The target is a DUF3024 domain-containing protein from Spirochaetota.

Target sequence: MAFTENERKNVTNLMNVFIDTRRPPESVRDRVDLGYRIERQSIIIYELRRSFRGNEMEEIPVAKTTYIQKDKKWKIYWMRADLKWHSYYPEPEVTDIEKFITIVDEDLDGCFWG

Starting nanobody, numbered sequentially rather than by an antibody scheme: QVQLVESGGGLVQAGGSLRLACIASGRTDSIKAMAWFRQAPGKEREFVAAINWRTGIAYYGESVKGRFTISRDNAKNTVYLQMNRLKPEDTAVYFCAANNYLGSIRGPADYYGFWGQGTQVTVSS

Predicted starting complex, target first:
């Protein structure tokens, strides 16, 4: 299942503002950056880093949220060292996307940017 | 617009301790994280420790975990690095760093936009 057209537009607007506000300065973006992508009903926030061997930027996943249409709630996950998504235990579900953004931005438990 | 000044470096015998300080001035209200990096001659800059400025949550490189402690004093705009049980391989120039944008605070040096001039730490055997 995927976001509707209106849902995707809303998500895109909010995520564009968030990422543009918090990304590194342009002078270093060829080595490090922030981005997001949408997959079905999920939003994945990632860091971009220059690969060890190459000229290419690699995505390093940081945070994910998945919209559950039945419950009208957003599940929150973080990427751990085992390279698996884990539920964000302090607040595993939120009622709106803005709360997900605030949780990732503030990082009060040190899960996302550590 | 943020200036960083390190102090506390010097010569110490192996097994000894040093405490580094880094004072921030200028637009310090925008700081999100502060960190210490070090660079030995002929080597790349190595992450040592970082602290989330708001929460005080600290992170350490594997080579210093258990021996070094990063701390902050928000009132003095100062970050400290307490270095215990020093080894000759800890010899390096230690740099204070700060940033005001999101990214892994223990990640590459490129996540830090402001840097001090560095302070030399020399550990004799």
């Amino acid at each position: 299942m995927a976001f509707t057209e209106n849902e995707r537009k809303n998500v895109t607007n909010l995520m564009n503002v968030f990422i543009d506000t918090r990304r590194p300065p342009e002078s270093v973006r060829d080595r490090v950056d922030l981005g997001y992508r949408i997959e079905r009903q999920s939003i994945i926030i990632y860091e971009l880093r220059r690969s060890f061997r190459g000229n290419e930027m690699e995505e390093i996943p940081v945070a994910k949220t998945t919209y559950i249409q039945k419950d009208k709630k957003w599940k929150i996950y973080w990427m751990r060292a085992d390279l698996k998504w884990h539920s964000y235990y302090p607040e595993p579900e939120v009622t709106d996307i803005e709360k997900f953004i605030t949780i990732v931005d503030e990082d009060l438990d040190g899960c996302f940017w550590g | 617009q943020v200036q960083l000044v390190e102090s506390g470096g010097g010569l110490v015998q192996a097994g000894g301790s040093l405490r580094l300080a880094c004072i921030a001035s200028g637009r310090t209200d925008s700081i999100k994280a502060m960190a210490w990096f070090r660079q030995a001659p002929g080597k790349e800059r190595e992450f040592v420790a970082a602290i989330n400025w708001r929460t005080g949550i600290a992170y350490y490189g594997e080579s210093v975990k258990g021996r070094f402690t990063i701390s902050r004093d928000n009132a003095k705009n100062t970050v400290y690095l307490q270095m215990n049980r020093l080894k000759p391989e800890d010899t390096a120039v230690y740099f204070c760093a700060a940033n005001n944008y999101l990214g892994s605070i223990r990640g590459p040096a490129d996540y830090y936009g402001f840097w001090g001039q560095g302070t030399q730490v020399t550990v004799s055997s």

All structures and binding effects here are inferred by computation, not observed in experiments.

## Candidate 1

If the binder carries Y101Q/L102F, does it bind more strongly?

Prediction: No, binding weakens. Both substitutions sit in the CDR3 loop. Glutamine keeps the tyrosine's contacts with target R23 and P24 but exchanges P25 for R22. Phenylalanine retains the leucine's partners, target F18, R22 and W113, and adds L34 and D105. Elsewhere, binder S104 loses a hydrogen bond to target G114, so the extra reach may come at a price.

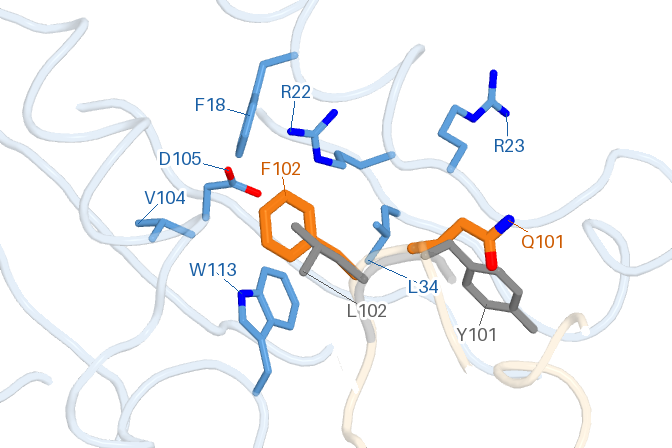
L102F and Y101Q, with old side chains gray and new ones orange, near target F18, R22, R23 and W113 in blue. Throughout, dashed lines are the polar contacts of just the one model drawn; the text goes by what most predictions agree on, which may be fewer bonds.

## Candidate 2

Is R54P/L102I an upgrade or a downgrade?

Prediction: A downgrade. In CDR2, R54 forms a salt bridge with target E106 and rests against L108, and proline does neither. Isoleucine preserves the contacts of L102 and adds target L34 and D105, which makes the proline the likelier culprit.

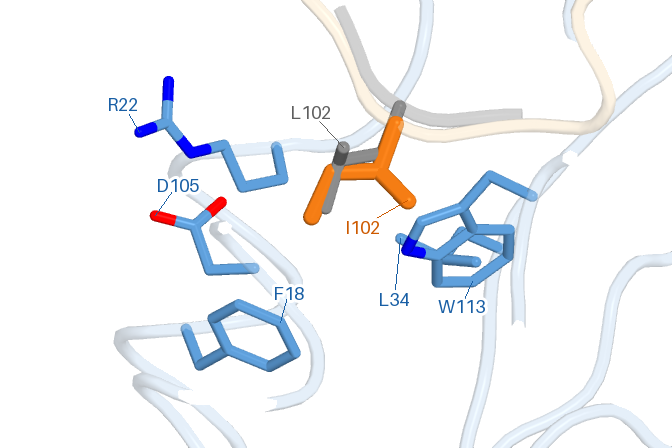
L102I among target F18, R22, L34, D105 and W113.

## Candidate 3

How does L102Q/G107E rate as a modification?

Prediction: Very harmful, most likely. The binder can no longer be placed reliably on the target. Polar glutamine probably suits the rings of target F18 and W113 poorly, while glutamate may distort CDR3 by replacing a flexible glycine that has no lasting target contact.

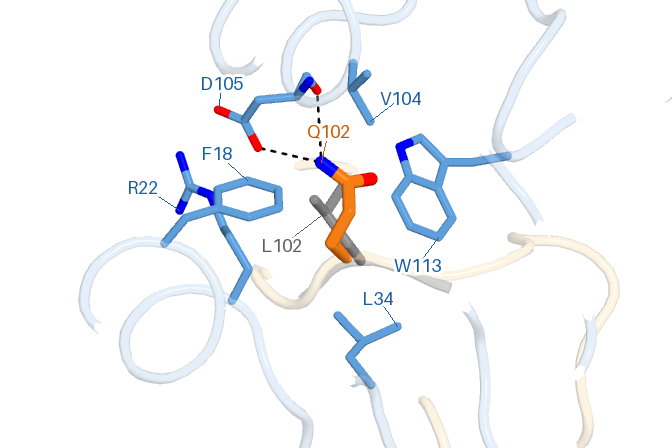
L102Q beside target F18, R22 and W113.

## Candidate 4

Does I57L/Y111F compromise binding?

Prediction: It doesn't; it strengthens it. In CDR3, removing the tyrosine hydroxyl costs a hydrogen bond to target E47, but the ring still lies against V32, E47 and R49 and now meets P24. In CDR2, leucine only grazes target D109, where isoleucine sits more snugly. Better nonpolar packing by F111 may explain the gain. This candidate becomes the current lead.

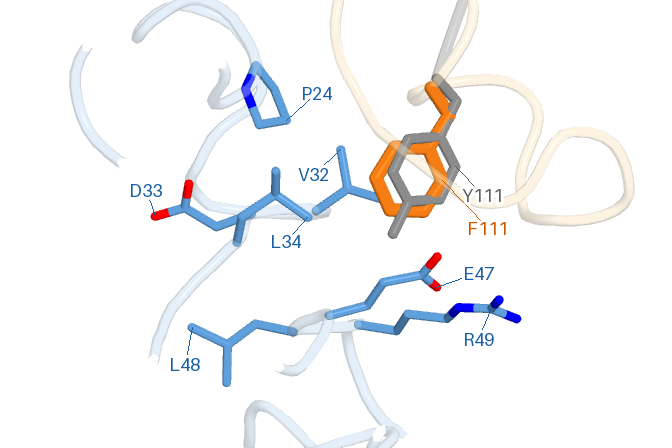
Y111F with target P24, V32, E47 and R49.

## Candidate 5

Would adding K32R/Y59M to the current lead tighten binding?

Prediction: No, it would loosen it. Arginine in CDR1 gains a hydrogen bond to the backbone of target D105, though, like lysine, it sits near the positive charge of target R22. In CDR2, methionine gives up most of the tyrosine's contact with target G114. Losing that flat ring plausibly outweighs the new bond.

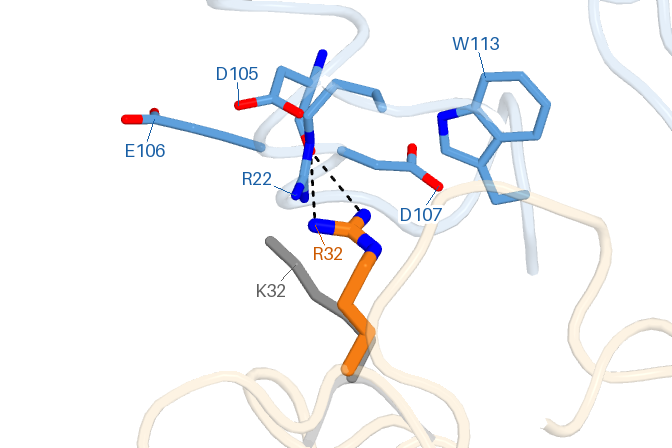
K32R near target R22 and D105.

## Candidate 6

For binding, is G103Y/F111H a step up or down?

Prediction: A step up. G103 in CDR3 merely brushes target E47 and W113, whereas tyrosine spreads across V32, D33, L34, E47 and R49 and hydrogen-bonds to the L48 backbone. Histidine keeps only faint contact with target V32 and R49. Covering the target's strands with the new ring seems to more than repay that retreat, and both substitutions join the current lead.

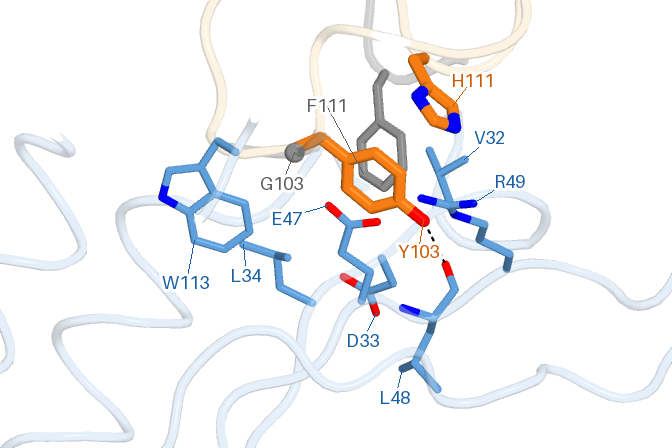
G103Y and F111H against target V32, D33, L34, E47, L48 and R49.

## Candidate 7

What rating does Y101K/S104T deserve?

Prediction: Strongly harmful, most likely. No dependable bound arrangement emerges. In the current lead, Y101 lies along target R23, P24 and P25, and S104 hydrogen-bonds to target E47 and R49. Lysine may be repelled by the nearby arginines, and threonine's extra methyl may crowd the serine's site.

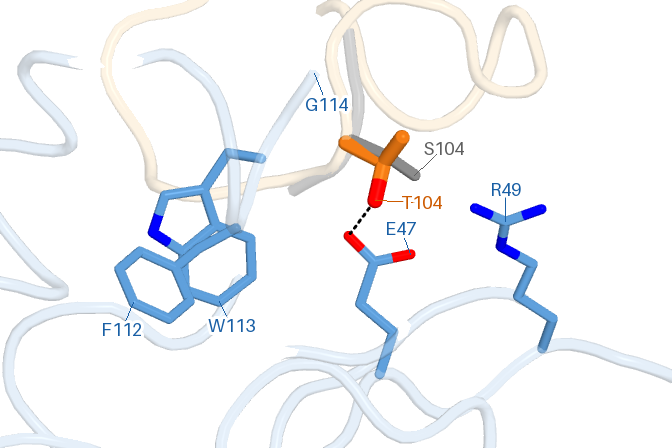
S104T near target E47, R49, W113 and G114.

## Candidate 8

Is binding compromised by Y101P/Y103N?

Prediction: Yes, severely. The binder's position becomes uncertain once it lacks the rings that cover the target's R23–P25 loop and its strands around V32 and E47. Both replacements offer less surface, and proline may also force CDR3 out of shape.

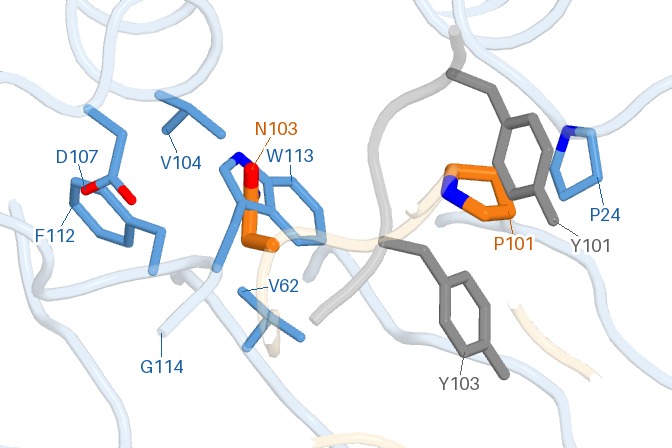
Y103N and Y101P, laid onto the earlier design's pose, with target P24, W113 and G114.

## Candidate 9

With Y103K/S104G, would the binder hold on more strongly?

Prediction: No, far more weakly. There is no trustworthy complex to inspect, so only the old contacts offer clues. Lysine is probably a poor substitute for a broad ring on the target's strands, and glycine has no hydroxyl to offer target E47 and R49.

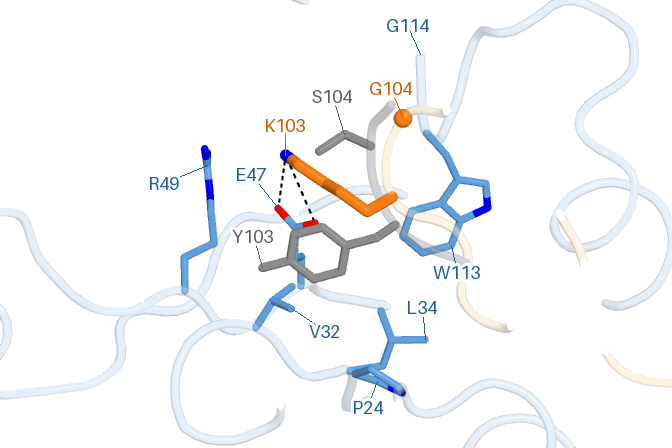
Y103K and S104G with target V32, L34, E47 and R49.

## Candidate 10

Does L102N/Y103Q upgrade or downgrade the current lead?

Prediction: A large downgrade. Asparagine keeps the leucine's backbone hydrogen bond with target R22 but loses F18. Glutamine shrinks the tyrosine's wide footprint to target E47 and a hydrogen bond to the D33 backbone. Other polar links appear, including one from binder N102 to target D105, but they apparently cannot replace the hydrophobic packing.

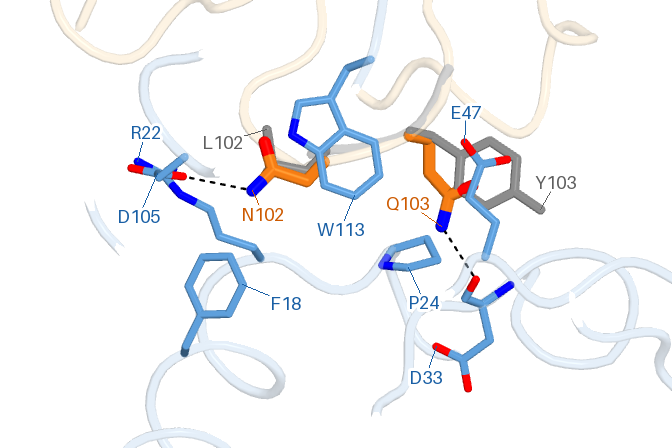
Y103Q and L102N among target F18, R22, D33, E47 and D105.

## Candidate 11

How would you rate L57V/Y103G?

Prediction: Harmful, most likely. The shorter valine loses the leucine's contact with target D109. Returning to glycine uncovers the target's strands and removes the hydrogen bond to L48, leaving only glancing contact with E47 and W113. This supports the value of Y103, although valine may share the blame.

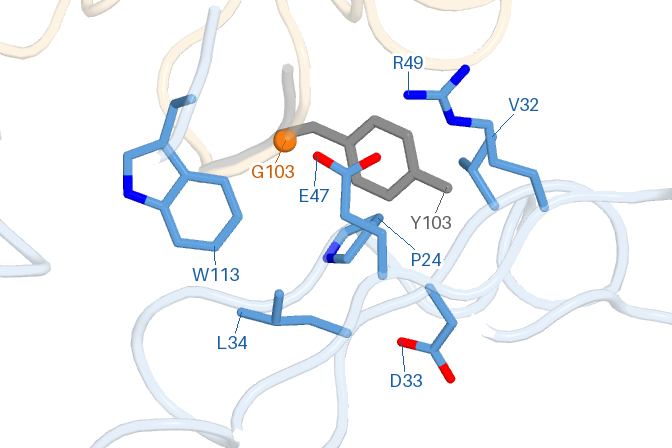
Y103G beside target V32, D33, L34, E47 and R49.

## Candidate 12

Does Y101F/S104A undermine binding?

Prediction: Yes, badly. Each substitution removes only a hydroxyl, yet the binder finds no convincing position. Alanine cannot make the serine's side-chain hydrogen bonds to target E47 and R49, whereas phenylalanine could in principle still cover target R23–P25. Suspicion therefore falls on S104A, without clearing Y101F.

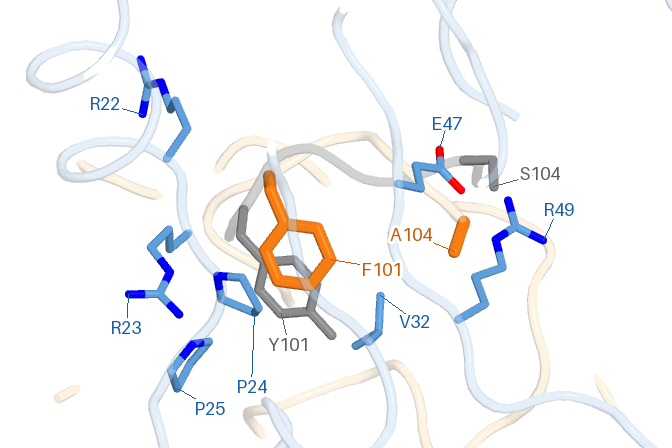
Y101F and S104A with target R23, P24, P25, E47 and R49.

## Candidate 13

If the binder takes on K32R/R54K, does binding get stronger?

Prediction: Yes, it does. R32 remains near target R22 but now makes a salt bridge with D105 as well as a hydrogen bond to its backbone. K54 gives up the arginine's salt bridge with target E106, while binder N52 gains a hydrogen bond to the target G114 backbone. In candidate 5, K32R lacks the D105 bridge and comes with Y59M, and either difference could matter. The current lead adopts both substitutions.

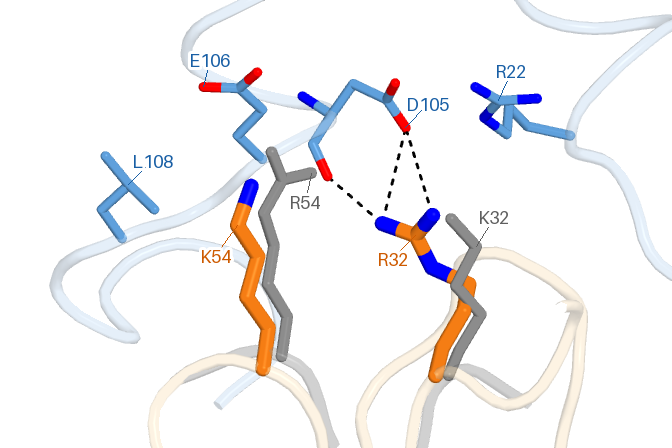
R54K and K32R near target R22, D105, E106 and L108.

## Candidate 14

Is the Y101D/Y103G variant an upgrade or a downgrade?

Prediction: A steep downgrade. The binding geometry is left unresolved. As in candidate 8, the tyrosines on the target's R23–P25 loop and neighboring strands disappear together, and a short acid and a glycine presumably leave too little surface to anchor CDR3.

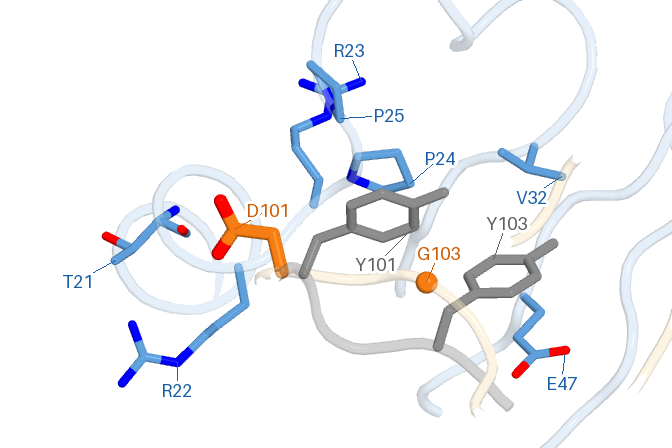
Y103G and Y101D, overlaid on the earlier design's pose, with target R23, P24, P25, V32 and E47.

## Candidate 15

As a change to binding, how does L102I/Y103L rate?

Prediction: Very harmful, most likely. Isoleucine maintains the contacts with target F18, R22 and W113. Leucine at 103, however, reaches only target V32 and E47, losing D33, L34, R49 and the bond to L48. Hydrophobicity alone seems insufficient there without tyrosine's length and hydroxyl.

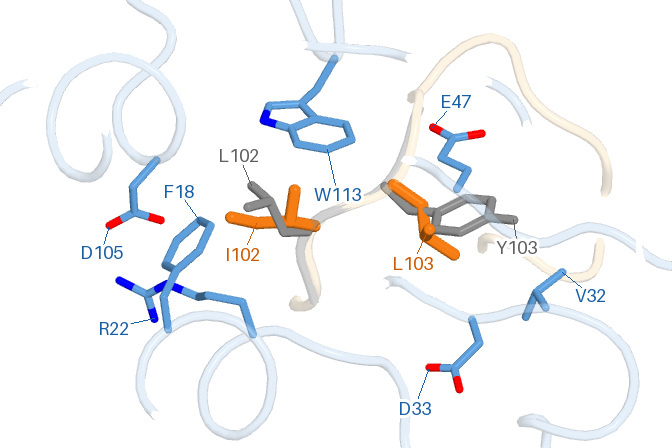
Y103L and L102I among target F18, R22, V32, E47 and W113.

## Candidate 16

Would Y101D/H111F compromise the binder's grip?

Prediction: Yes, greatly. Aspartate loses the tyrosine's hold on target R23–P25, and neighboring binder L102 loses its backbone hydrogen bond with target R22. Phenylalanine sits more firmly on target V32 than histidine does and also meets E47. Since an earlier lead carries F111, Y101D is the more probable cause.

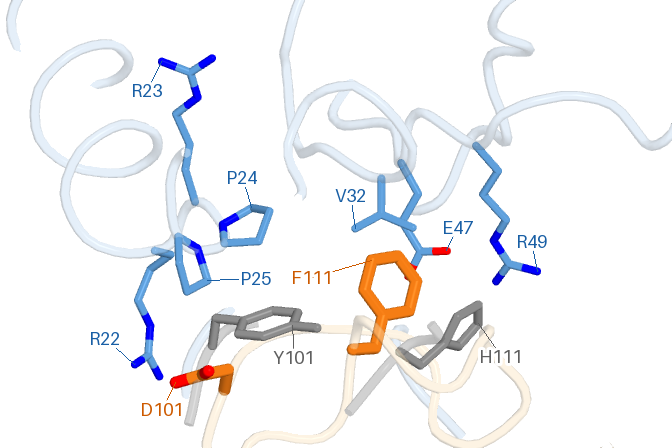
Y101D and H111F with target R22, R23, P24, P25, V32 and E47.

## Candidate 17

Would Y103K/H111Q make binding stronger?

Prediction: No, it would weaken instead. Lysine only skims target V32, E47 and W113, in place of tyrosine's extensive packing. Glutamine settles against target V32, but binder D110 loses its salt bridge with target R31. A positive charge near target E47 does not appear to make up for the missing ring.

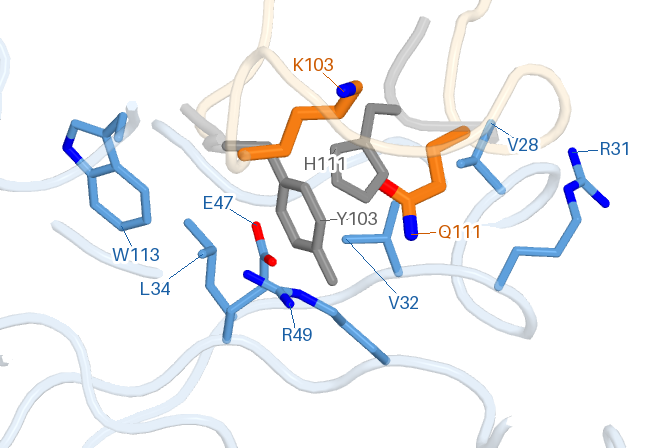
Y103K and H111Q near target R31, V32, E47 and W113.

## Candidate 18

Does Y103L/H111R move binding up or down?

Prediction: Far down. Leucine again keeps only target V32 and E47 from the tyrosine's footprint. Arginine replaces histidine's light contacts with a salt bridge to target E47, but also approaches the positive R49. Repulsion may offset that bridge, leaving the lost packing uncompensated.

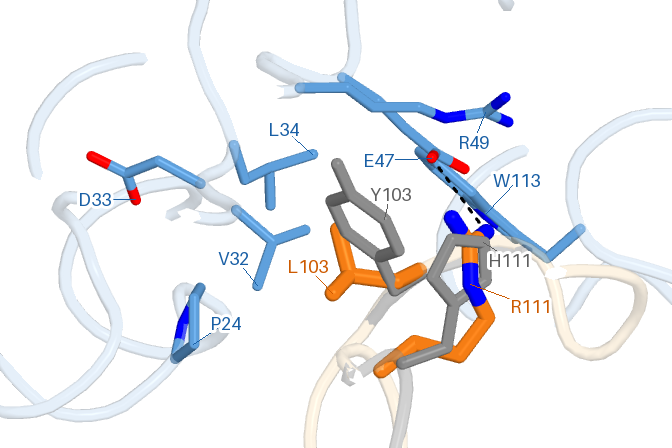
Y103L and H111R beside target V32, L34, E47 and R49.

## What the predictions favor

The best design is candidate 13, which carries K32R/R54K/I57L/G103Y/Y111H relative to the start. It is predicted to bind far better than the starting nanobody, and its interface is modelled with confidence.

Final sequence: QVQLVESGGGLVQAGGSLRLACIASGRTDSIRAMAWFRQAPGKEREFVAAINWKTGLAYYGESVKGRFTISRDNAKNTVYLQMNRLKPEDTAVYFCAANNYLYSIRGPADHYGFWGQGTQVTVSS

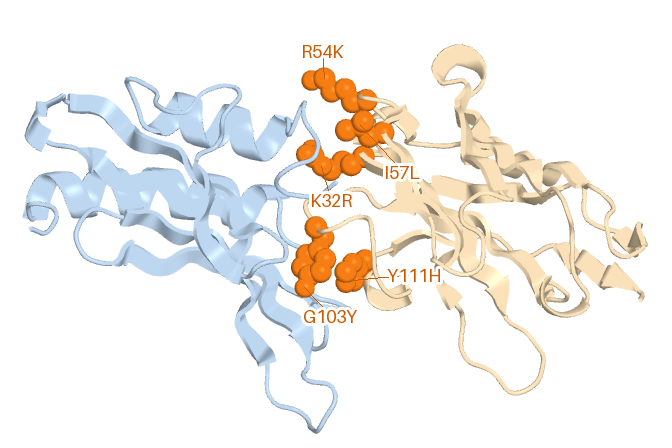
The whole final complex, with the target pale blue, the binder pale orange and side chains that differ from the start as orange spheres.

The predictions favor an interface built on binder residues 101–105, although paired substitutions make each residue's role an inference. Y101 lays a ring along target R23–P25. L102 supplies a nonpolar side chain for target F18 and W113 and a backbone hydrogen bond to R22. Y103 spans the target's strands and bonds to the L48 backbone. S104 offers a small hydroxyl-bearing side chain to target E47, and I105 pairs its backbone with that of target W113.

Around this core, the favored design matches charges, binder R32 with target D105 and binder D110 with target R31. In CDR2, T55 rests on target L108, while N52 and Y59 meet target G114. Binder positions 54, 57 and 111 seem more forgiving, accepting lysine, leucine and histidine respectively.

The predictions argue against polar residues at 102, smaller or charged replacements for Y101 and Y103, and even modest changes to S104. Extra hydrogen bonds or salt bridges are not expected to rescue a binder that gives up its central packing.